The nanobody covered a largely helical surface of a four helix bundle protein from Flavobacteriales, where hydrophobic side chains lay among acidic and polar ones. All structures were predicted, and the effect of each swap was inferred from a model's assessment of the interface rather than measured.

Target: MRNDKENIIVNKTFDFALNIIEFSEDLYNANRFPLANQIFKSGTSIGADVREAQNAESKADFIHKLKIAAKKADETEYWLLLYLKSSHLISPND

Starting nanobody: QVQLVESGGGLVQAGGSLRLSCAASGSFKKTIYQGWYRQAPGKQRELVAAIIGNRIILYADSVKGRFTLSRDNAKNTVYLQMNSLKPEDTAVYYCNVKLETMYWGQGTQVTVSS

Predicted starting complex, target first:
């Protein structure tokens, strides 16, 4: 029972991490080092935590590990929104 | 060079829907992000929704659950479906693409009457 939905989450969070890596490299190339580091660490940790949850010792442990991944997803969203909302302020208004 | 053409704005009553389109001309394949910003009279331009890469979609809190961003790669077009519109959604909506620099459309007016 855990295989279908867990495989989907593992696959989606892995694909998300690949997108995060590519985006972080774009930020490095644009000299946005502090933000790039935050996004890289939190964004790739989601999939790592989800994959670790596949080896949970109990159902309670599994839920706990997924909640950790969810907190990392919230953190990643915050950094991404901060970047998007600040980007037009850094670029000239004409 | 990249040019962005917005369409789909207009006047709508509160609770209504509009669909904005942003068609891009020119050759571009790898965007850092693209999406929509809006600016109401007397206010600063603010994020509405953006897609980073091809898959990460983010929304401003004020539009979550009401607006949906999507992209048709074959048409080089980004869509913003706006449902349950409110008077505070009234603004000029600008399409935006970030490549090596930022490109902006000319804006399309959305007016939501009570």
């Amino acid at each position: 029972m855990r295989n279908d939905k867990e495989n989907i989450i593992v696959n989606k969070t892995f694909d998300f991490a690949l997108n995060i890596i590519e985006f972080s490299e774009d930020l490095y190339n644009a000299n946005r080092f502090p933000l790039a580091n935050q996004i890289f660490k939190s964004g790739t940790s989601i999939g790592a935590d989800v994959r670790e949850a596949q080896n949970a010792e109990s159902k309670a442990d599994f839920i706990h590990k997924l909640k950790i991944a969810a907190k990392k997803a919230d953190e990643t969203e915050y950094w991404l929104l901060l970047y998007l909302k600040s980007s037009h302020l850094i670029s000239p208004n004409d | 060079q990249v040019q962005l053409v917005e369409s789909g704005g207009g006047l709508v009553q509160a609770g209504g829907s509009l669909r904005l389109s942003c068609a891009a001309s020119g050759s571009f394949k790898k965007t850092i992000y693209q999406g929509w910003y809006r600016q109401a009279p007397g206010k600063q331009r603010e994020l509405v929704a953006a897609i980073i890469g091809n898959r990460i979609i983010l929304y401003a809190d004020s539009v979550k659950g009401r607006f949906t961003l999507s992209r048709d790669n074959a048409k080089n077009t980004v869509y913003l479906q706006m449902n349950s519109l409110k008077p505070e959604d009234t603004a000029v909506y600008y399409c935006n693409v970030k490549l090596e620099t930022m490109y902006w459309g000319q804006g399309t007016q959305v007016t939501v009457s009570s």

Residues are numbered sequentially along each chain, without an antibody numbering scheme. On the target, F16, I20, F23, L80, Y83 and L84 formed a hydrophobic patch, bordered by E22, D26, E77, S87 and H88. The nanobody met this surface with its three binding loops (CDRs) and part of its framework. Every swap was in the nanobody, and each mutant was compared with the template, the best design up to that point.

## Mutant 1

With I32K in CDR1, predicted affinity fell. The isoleucine had rested against the target's F23 and D26. Lysine might have paired with the aspartate, but its charge probably suited the phenylalanine poorly. The mutant could not be placed reliably, and the template stayed.

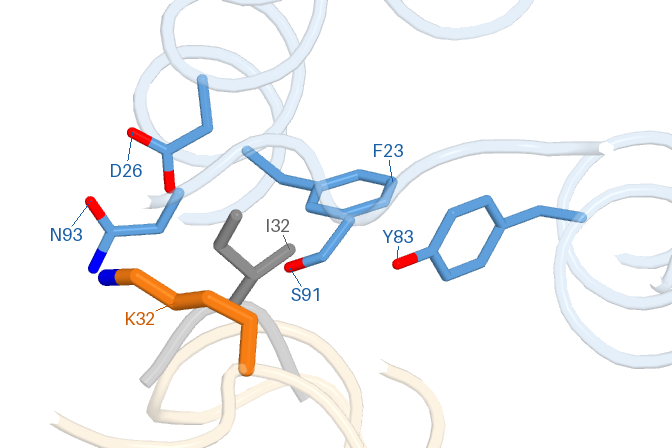
I32K beside the target's F23, D26 and Y83, with the old side chain gray, the new one orange and target residues blue. These views use one predicted model apiece and draw its polar contacts as dashes; the text follows the consensus of the predictions, so the two can differ.

## Mutant 2

The CDR2 pair I56V and Y59L lowered predicted affinity sharply. I56 had packed against the target's F16, N19 and I20, while Y59 only grazed L81. The shorter valine may have covered less of the patch, but the binding geometry was uncertain and neither swap was tested alone.

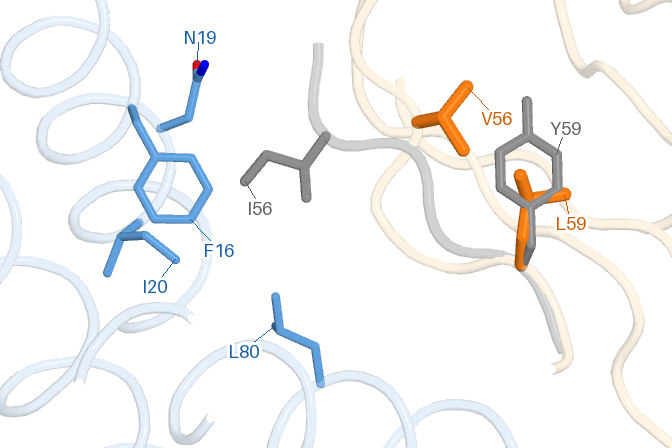
I56V and Y59L, laid onto the template's pose, with the target's F16, N19, I20 and L80.

## Mutant 3

Predicted affinity rose with K30R in CDR1 and I52F in CDR2. K30 had scarcely reached the target's E22, whereas arginine formed a salt bridge with D26. Phenylalanine kept the isoleucine's contacts with the target's F23, L80 and L84 and added Y83, plausibly filling the patch better.

The pose also shifted: the nanobody's N54 gained a hydrogen bond to the target's E22, while its Y37 lost one to the backbone of L84. Both swaps entered the template.

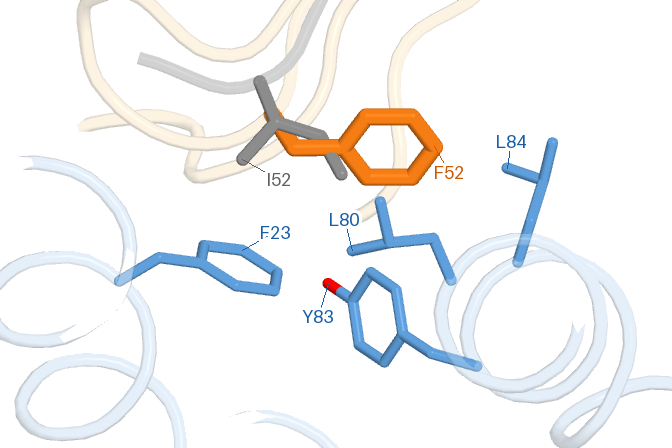
I52F among the target's F23, L80, Y83 and L84.

## Mutant 4

Combining Y33H in CDR1 with F52P brought a steep fall in predicted affinity. Y33 had leaned on the target's L84, and F52 had sat amid the hydrophobic patch. With no dependable model of the complex, the cost could not be assigned to either swap.

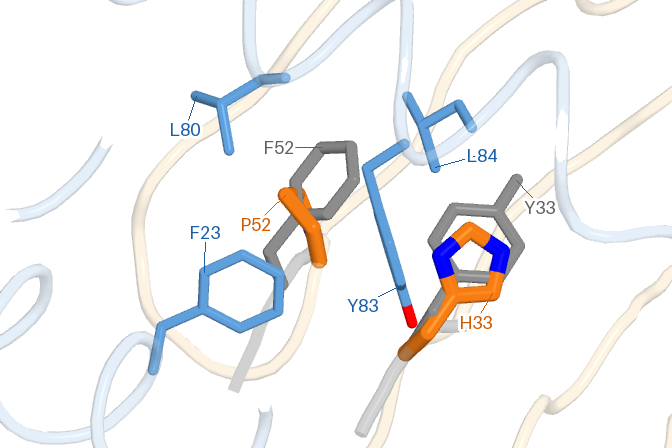
F52P and Y33H with the target's F23, L80, Y83 and L84.

## Mutant 5

I32F, together with N54P and L58P in CDR2, sent predicted affinity far down. I32 had touched the target's D26 and Y83, N54 had bonded to E22, and L58 had packed against E77 and L80. Proline restricts the backbone and lacks an amide hydrogen, so it may have distorted CDR2, though no trustworthy pose emerged to show this.

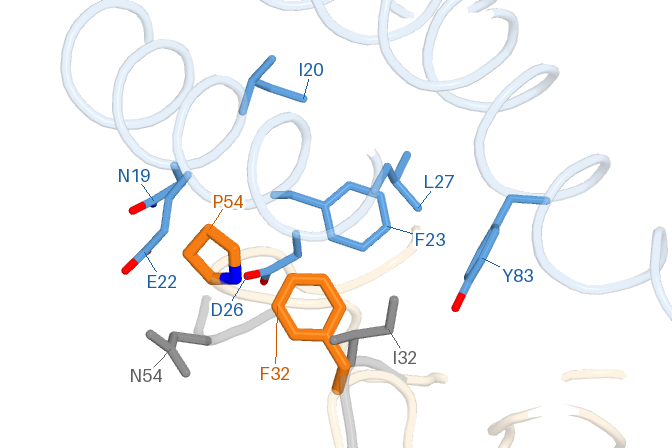
I32F and N54P, laid onto the template's pose, with target residues including E22, F23, D26 and Y83.

## Mutant 6

R30K with T101L in CDR3 left predicted affinity about level. Lysine preserved the salt bridge to the target's D26. Leucine traded threonine's faint contact with the target's S87 for packing against L89, to no evident benefit, and neither swap was kept.

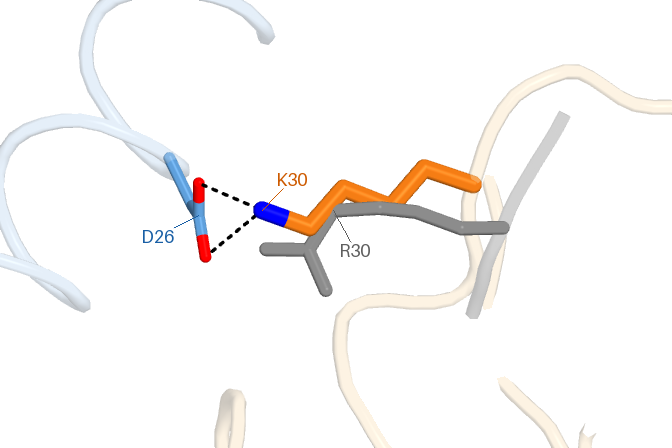
R30K next to the target's D26.

## Mutant 7

R30S, R55T in CDR2 and K98Q in CDR3 together caused a large fall in predicted affinity. R30 had paired with the target's D26, R55 had lain against N19, and K98 had packed on Y83, close to the like-charged R32 of the target. Any relief of that repulsion did not rescue the mutant, whose placement was too uncertain to explain the loss.

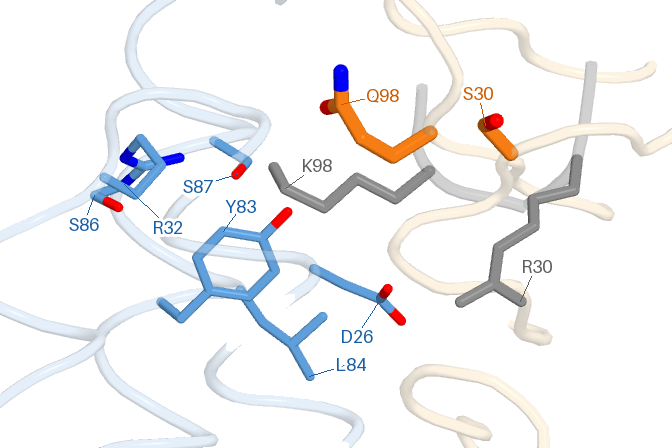
K98Q and R30S with target residues including D26, R32 and Y83.

## Mutant 8

T31I and Y33H, both in CDR1, raised predicted affinity and joined the template. Position 31 made no lasting contact before or after. Histidine kept the tyrosine's packing against the target's L84 and also packed against and hydrogen-bonded to Y83. A compact, polar ring seemed suited to this edge of the patch, although its effect was not isolated. The framework's Y37 also gained a hydrogen bond to the target's H88.

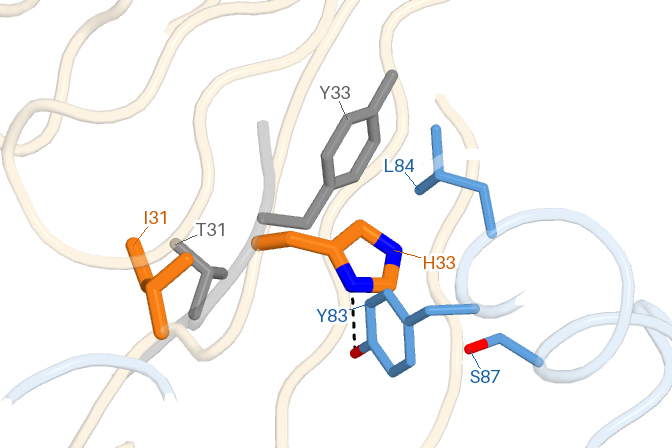
Y33H and T31I with the target's Y83, L84 and S87.

## Mutant 9

Predicted affinity dropped heavily with R30E, N54G and R55G. Glutamate put a negative charge beside the target's D26, replacing a salt bridge. G54 exchanged the hydrogen bond to the target's E22 for a backbone bond to N19, and G55 lost its contact with N19. Repulsion and a looser CDR2 could both have contributed.

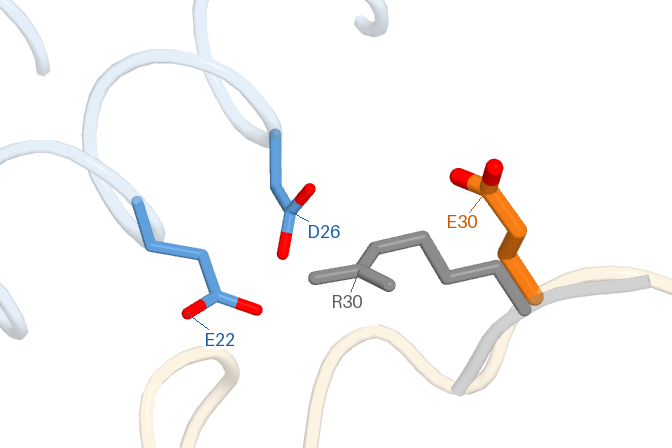
R30E near the target's E22 and D26.

## Mutant 10

On its own, F52L lowered predicted affinity. Leucine still met the target's F23, Y83 and L84 but no longer reached L80. The nanobody's A50 picked up contact with the target's L84, yet this apparently could not replace the broad aromatic ring.

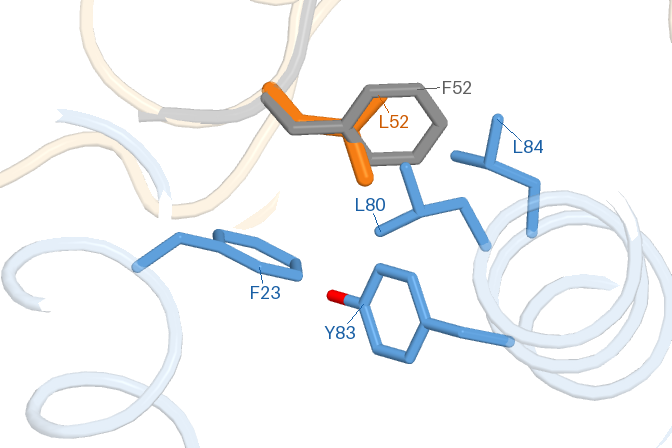
F52L among the target's F23, L80, Y83 and L84.

## Mutant 11

When Q34M in CDR1 accompanied F52P, predicted affinity fell a long way. Proline retained the target's F23, L80 and L84 but lost Y83, and the nanobody's Y37 and M102 each lost an interaction with H88. Neither residue at position 34 steadily touched the target, so any effect there was presumably indirect.

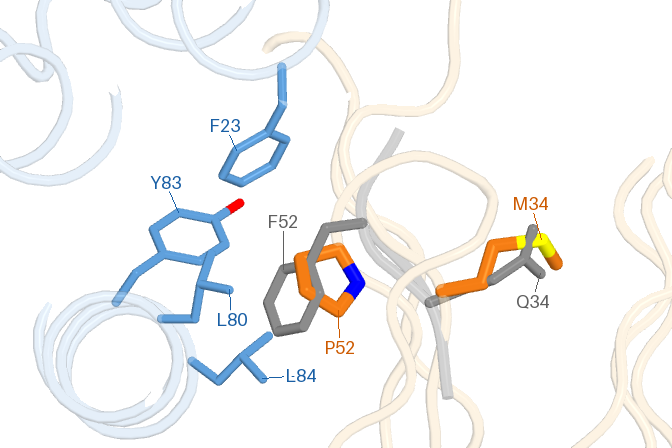
F52P and Q34M with the target's F23, L80, Y83 and L84.

## Mutant 12

F52P paired with M102E in CDR3 also reduced predicted affinity. Proline again missed the target's Y83. Methionine had packed against the target's S87 and H88, whereas glutamate merely brushed S87, so contact thinned at both positions.

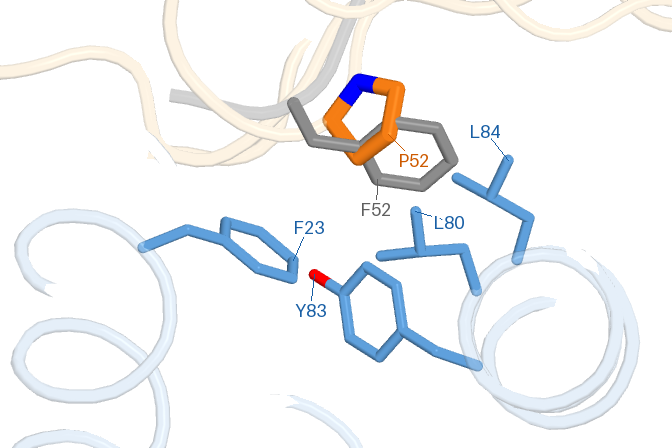
F52P with the target's F23, L80, Y83 and L84.

## Mutant 13

Predicted affinity declined with R30Y and F52L. Tyrosine stayed against the target's D26, with a hydrogen bond in place of the salt bridge, while leucine again fell short of L80. F52L had been costly alone and may have accounted for the result.

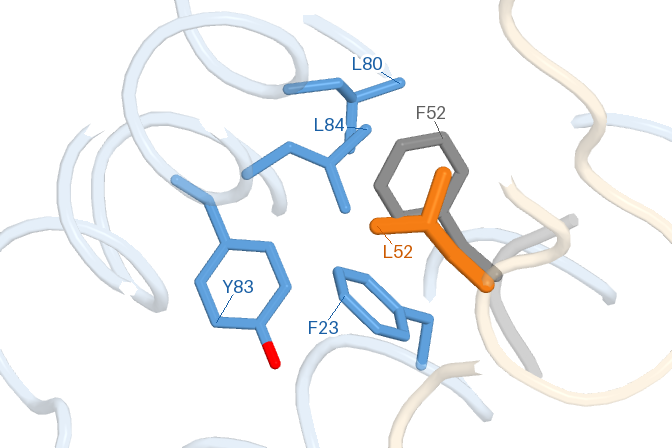
F52L beside the target's F23, L80, Y83 and L84.

## Mutant 14

N54K made no appreciable difference to predicted affinity. A hydrogen bond to the target's E22 became a salt bridge, perhaps an even exchange of polar interactions. The template kept its asparagine.

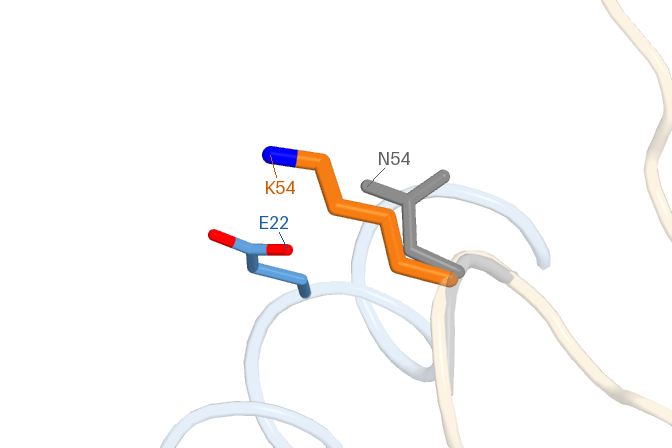
N54K next to the target's E22.

## Mutant 15

Tested alone, F52P lowered predicted affinity. Contact with the target's Y83 vanished, and the nanobody's I56 left N19. Since both proline and leucine fell short, position 52 appeared to need a side chain spanning L80 and Y83 together. The steeper falls in mutants 4 and 11 suggested that the accompanying swaps or the template mattered too.

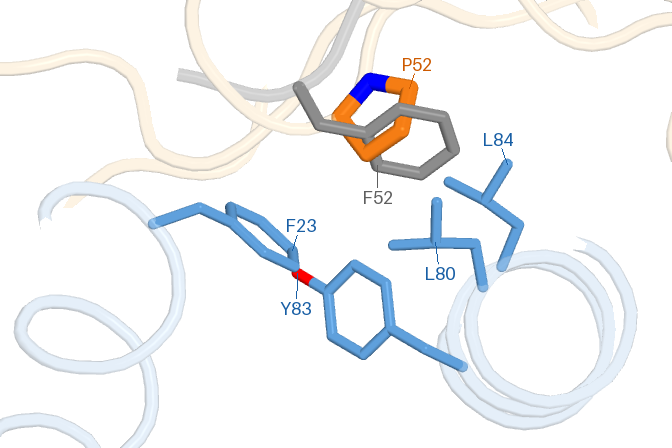
F52P among the target's F23, L80, Y83 and L84.

## Mutant 16

With F28L in CDR1, R55A and L99A in CDR3, predicted affinity rose, and all three passed into the template. Positions 28 and 99 had no steady target contact in either form, and A55 only skimmed the target's N19, where arginine had packed. The nanobody's R30 even lost its salt bridge to the target's D26, so that pairing was evidently dispensable. The contacts did not explain the gain.

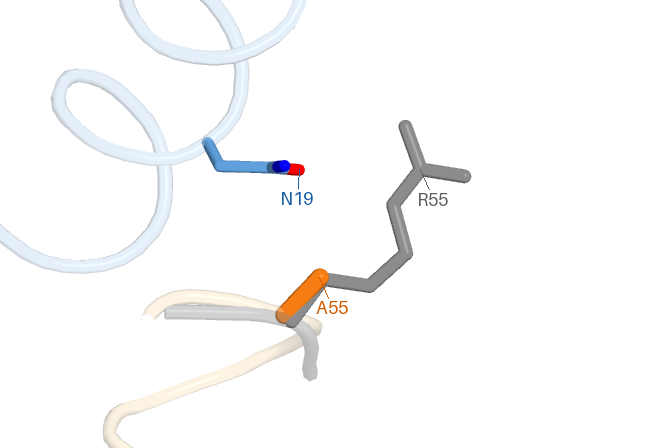
R55A near the target's N19.

## Mutant 17

Predicted affinity held steady with M102N. Methionine's packing against the target's S87, H88 and S91 gave way to hydrogen bonds with the S87 side chain and the backbones of S87 and S91. This polar edge seemed to accept either arrangement, and the template retained methionine.

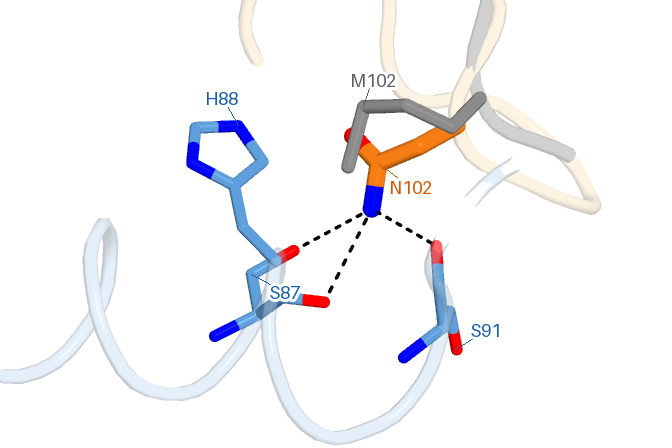
M102N with the target's S87, H88 and S91.

## Mutant 18

M102Y led to a fall in predicted affinity. Tyrosine left methionine's partners to hydrogen-bond with the target's Y83 and pack against L89. The nanobody shifted, pulling its H33 off the target's L84 and its Y37 off H88. The ring was probably too bulky for the original arrangement.

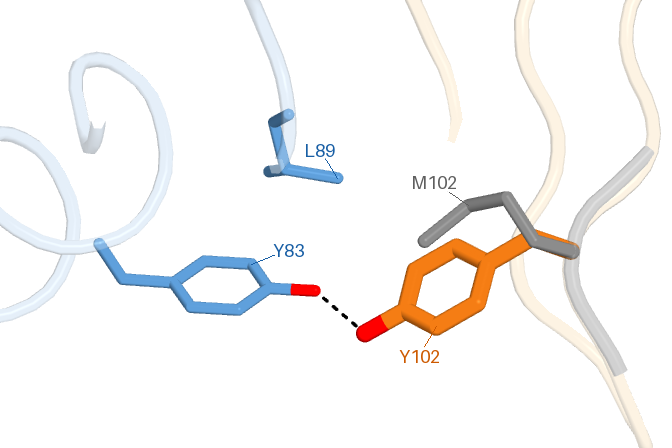
M102Y with the target's Y83 and L89, the old nanobody laid onto the new pose.

## Mutant 19

N54K, made on the updated template, raised predicted affinity and was kept. Asparagine now only grazed the target's N19 and E22, while lysine formed a salt bridge with E22. Unlike in mutant 14, no hydrogen bond was given up, which may explain the difference. The earlier loss of the neighboring positive charge at the nanobody's position 55 may also have mattered.

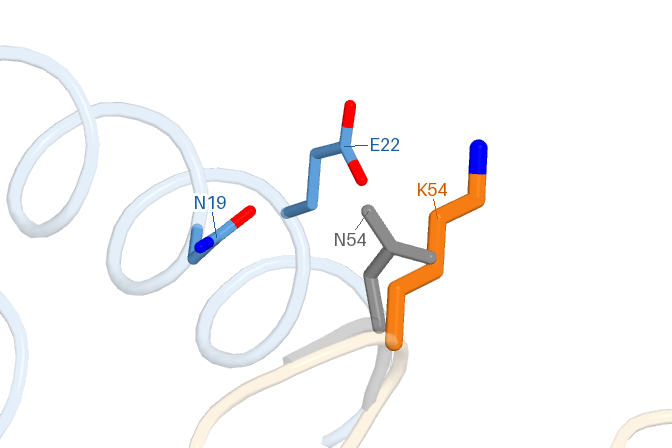
N54K with the target's N19 and E22.

## What the predictions favored

Mutant 19 was the best design overall, with a confidently modelled interface and predicted affinity far above the start. It carried F28L, K30R, T31I, Y33H, I52F, N54K, R55A and L99A.

Final nanobody: QVQLVESGGGLVQAGGSLRLSCAASGSLKRIIHQGWYRQAPGKQRELVAAIFGKAIILYADSVKGRFTLSRDNAKNTVYLQMNSLKPEDTAVYYCNVKAETMYWGQGTQVTVSS

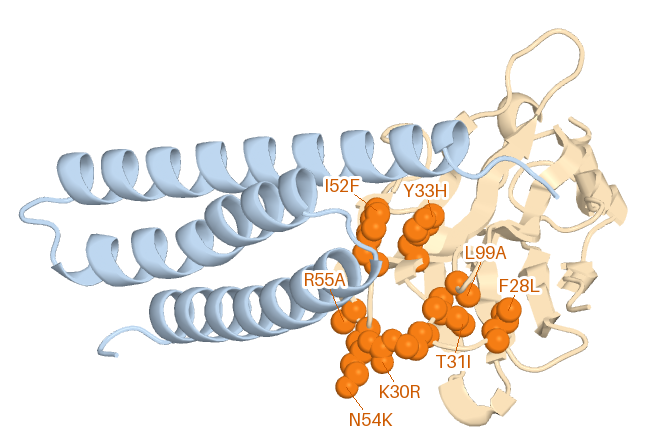
The final complex, with the target pale blue, the nanobody pale orange and side chains differing from the start as orange spheres.

The predictions favored broad coverage of the hydrophobic patch, with the clearest evidence for phenylalanine at nanobody position 52, spanning the target's F23, L80, Y83 and L84. Aliphatic side chains extended that coverage: I56 against the target's F16, I20 and F23, L58 against L80 and L81, and L47 against L84.

At the rim, the favored design used polar partners: H33 bonded to the target's Y83 and S87, Y37 to H88, and K54 to E22, although the lysine's benefit depended on the template. The framework's W104 packed against the target's H88 and N93, and position 102 accepted methionine or asparagine beside S87 and S91.

The predictions disfavored leucine or proline at nanobody position 52, lysine at 32 and tyrosine at 102. Further prolines or glycines in CDR2, valine at 56 and a negative charge facing the target's D26 also looked best avoided, though these were tested only in combination.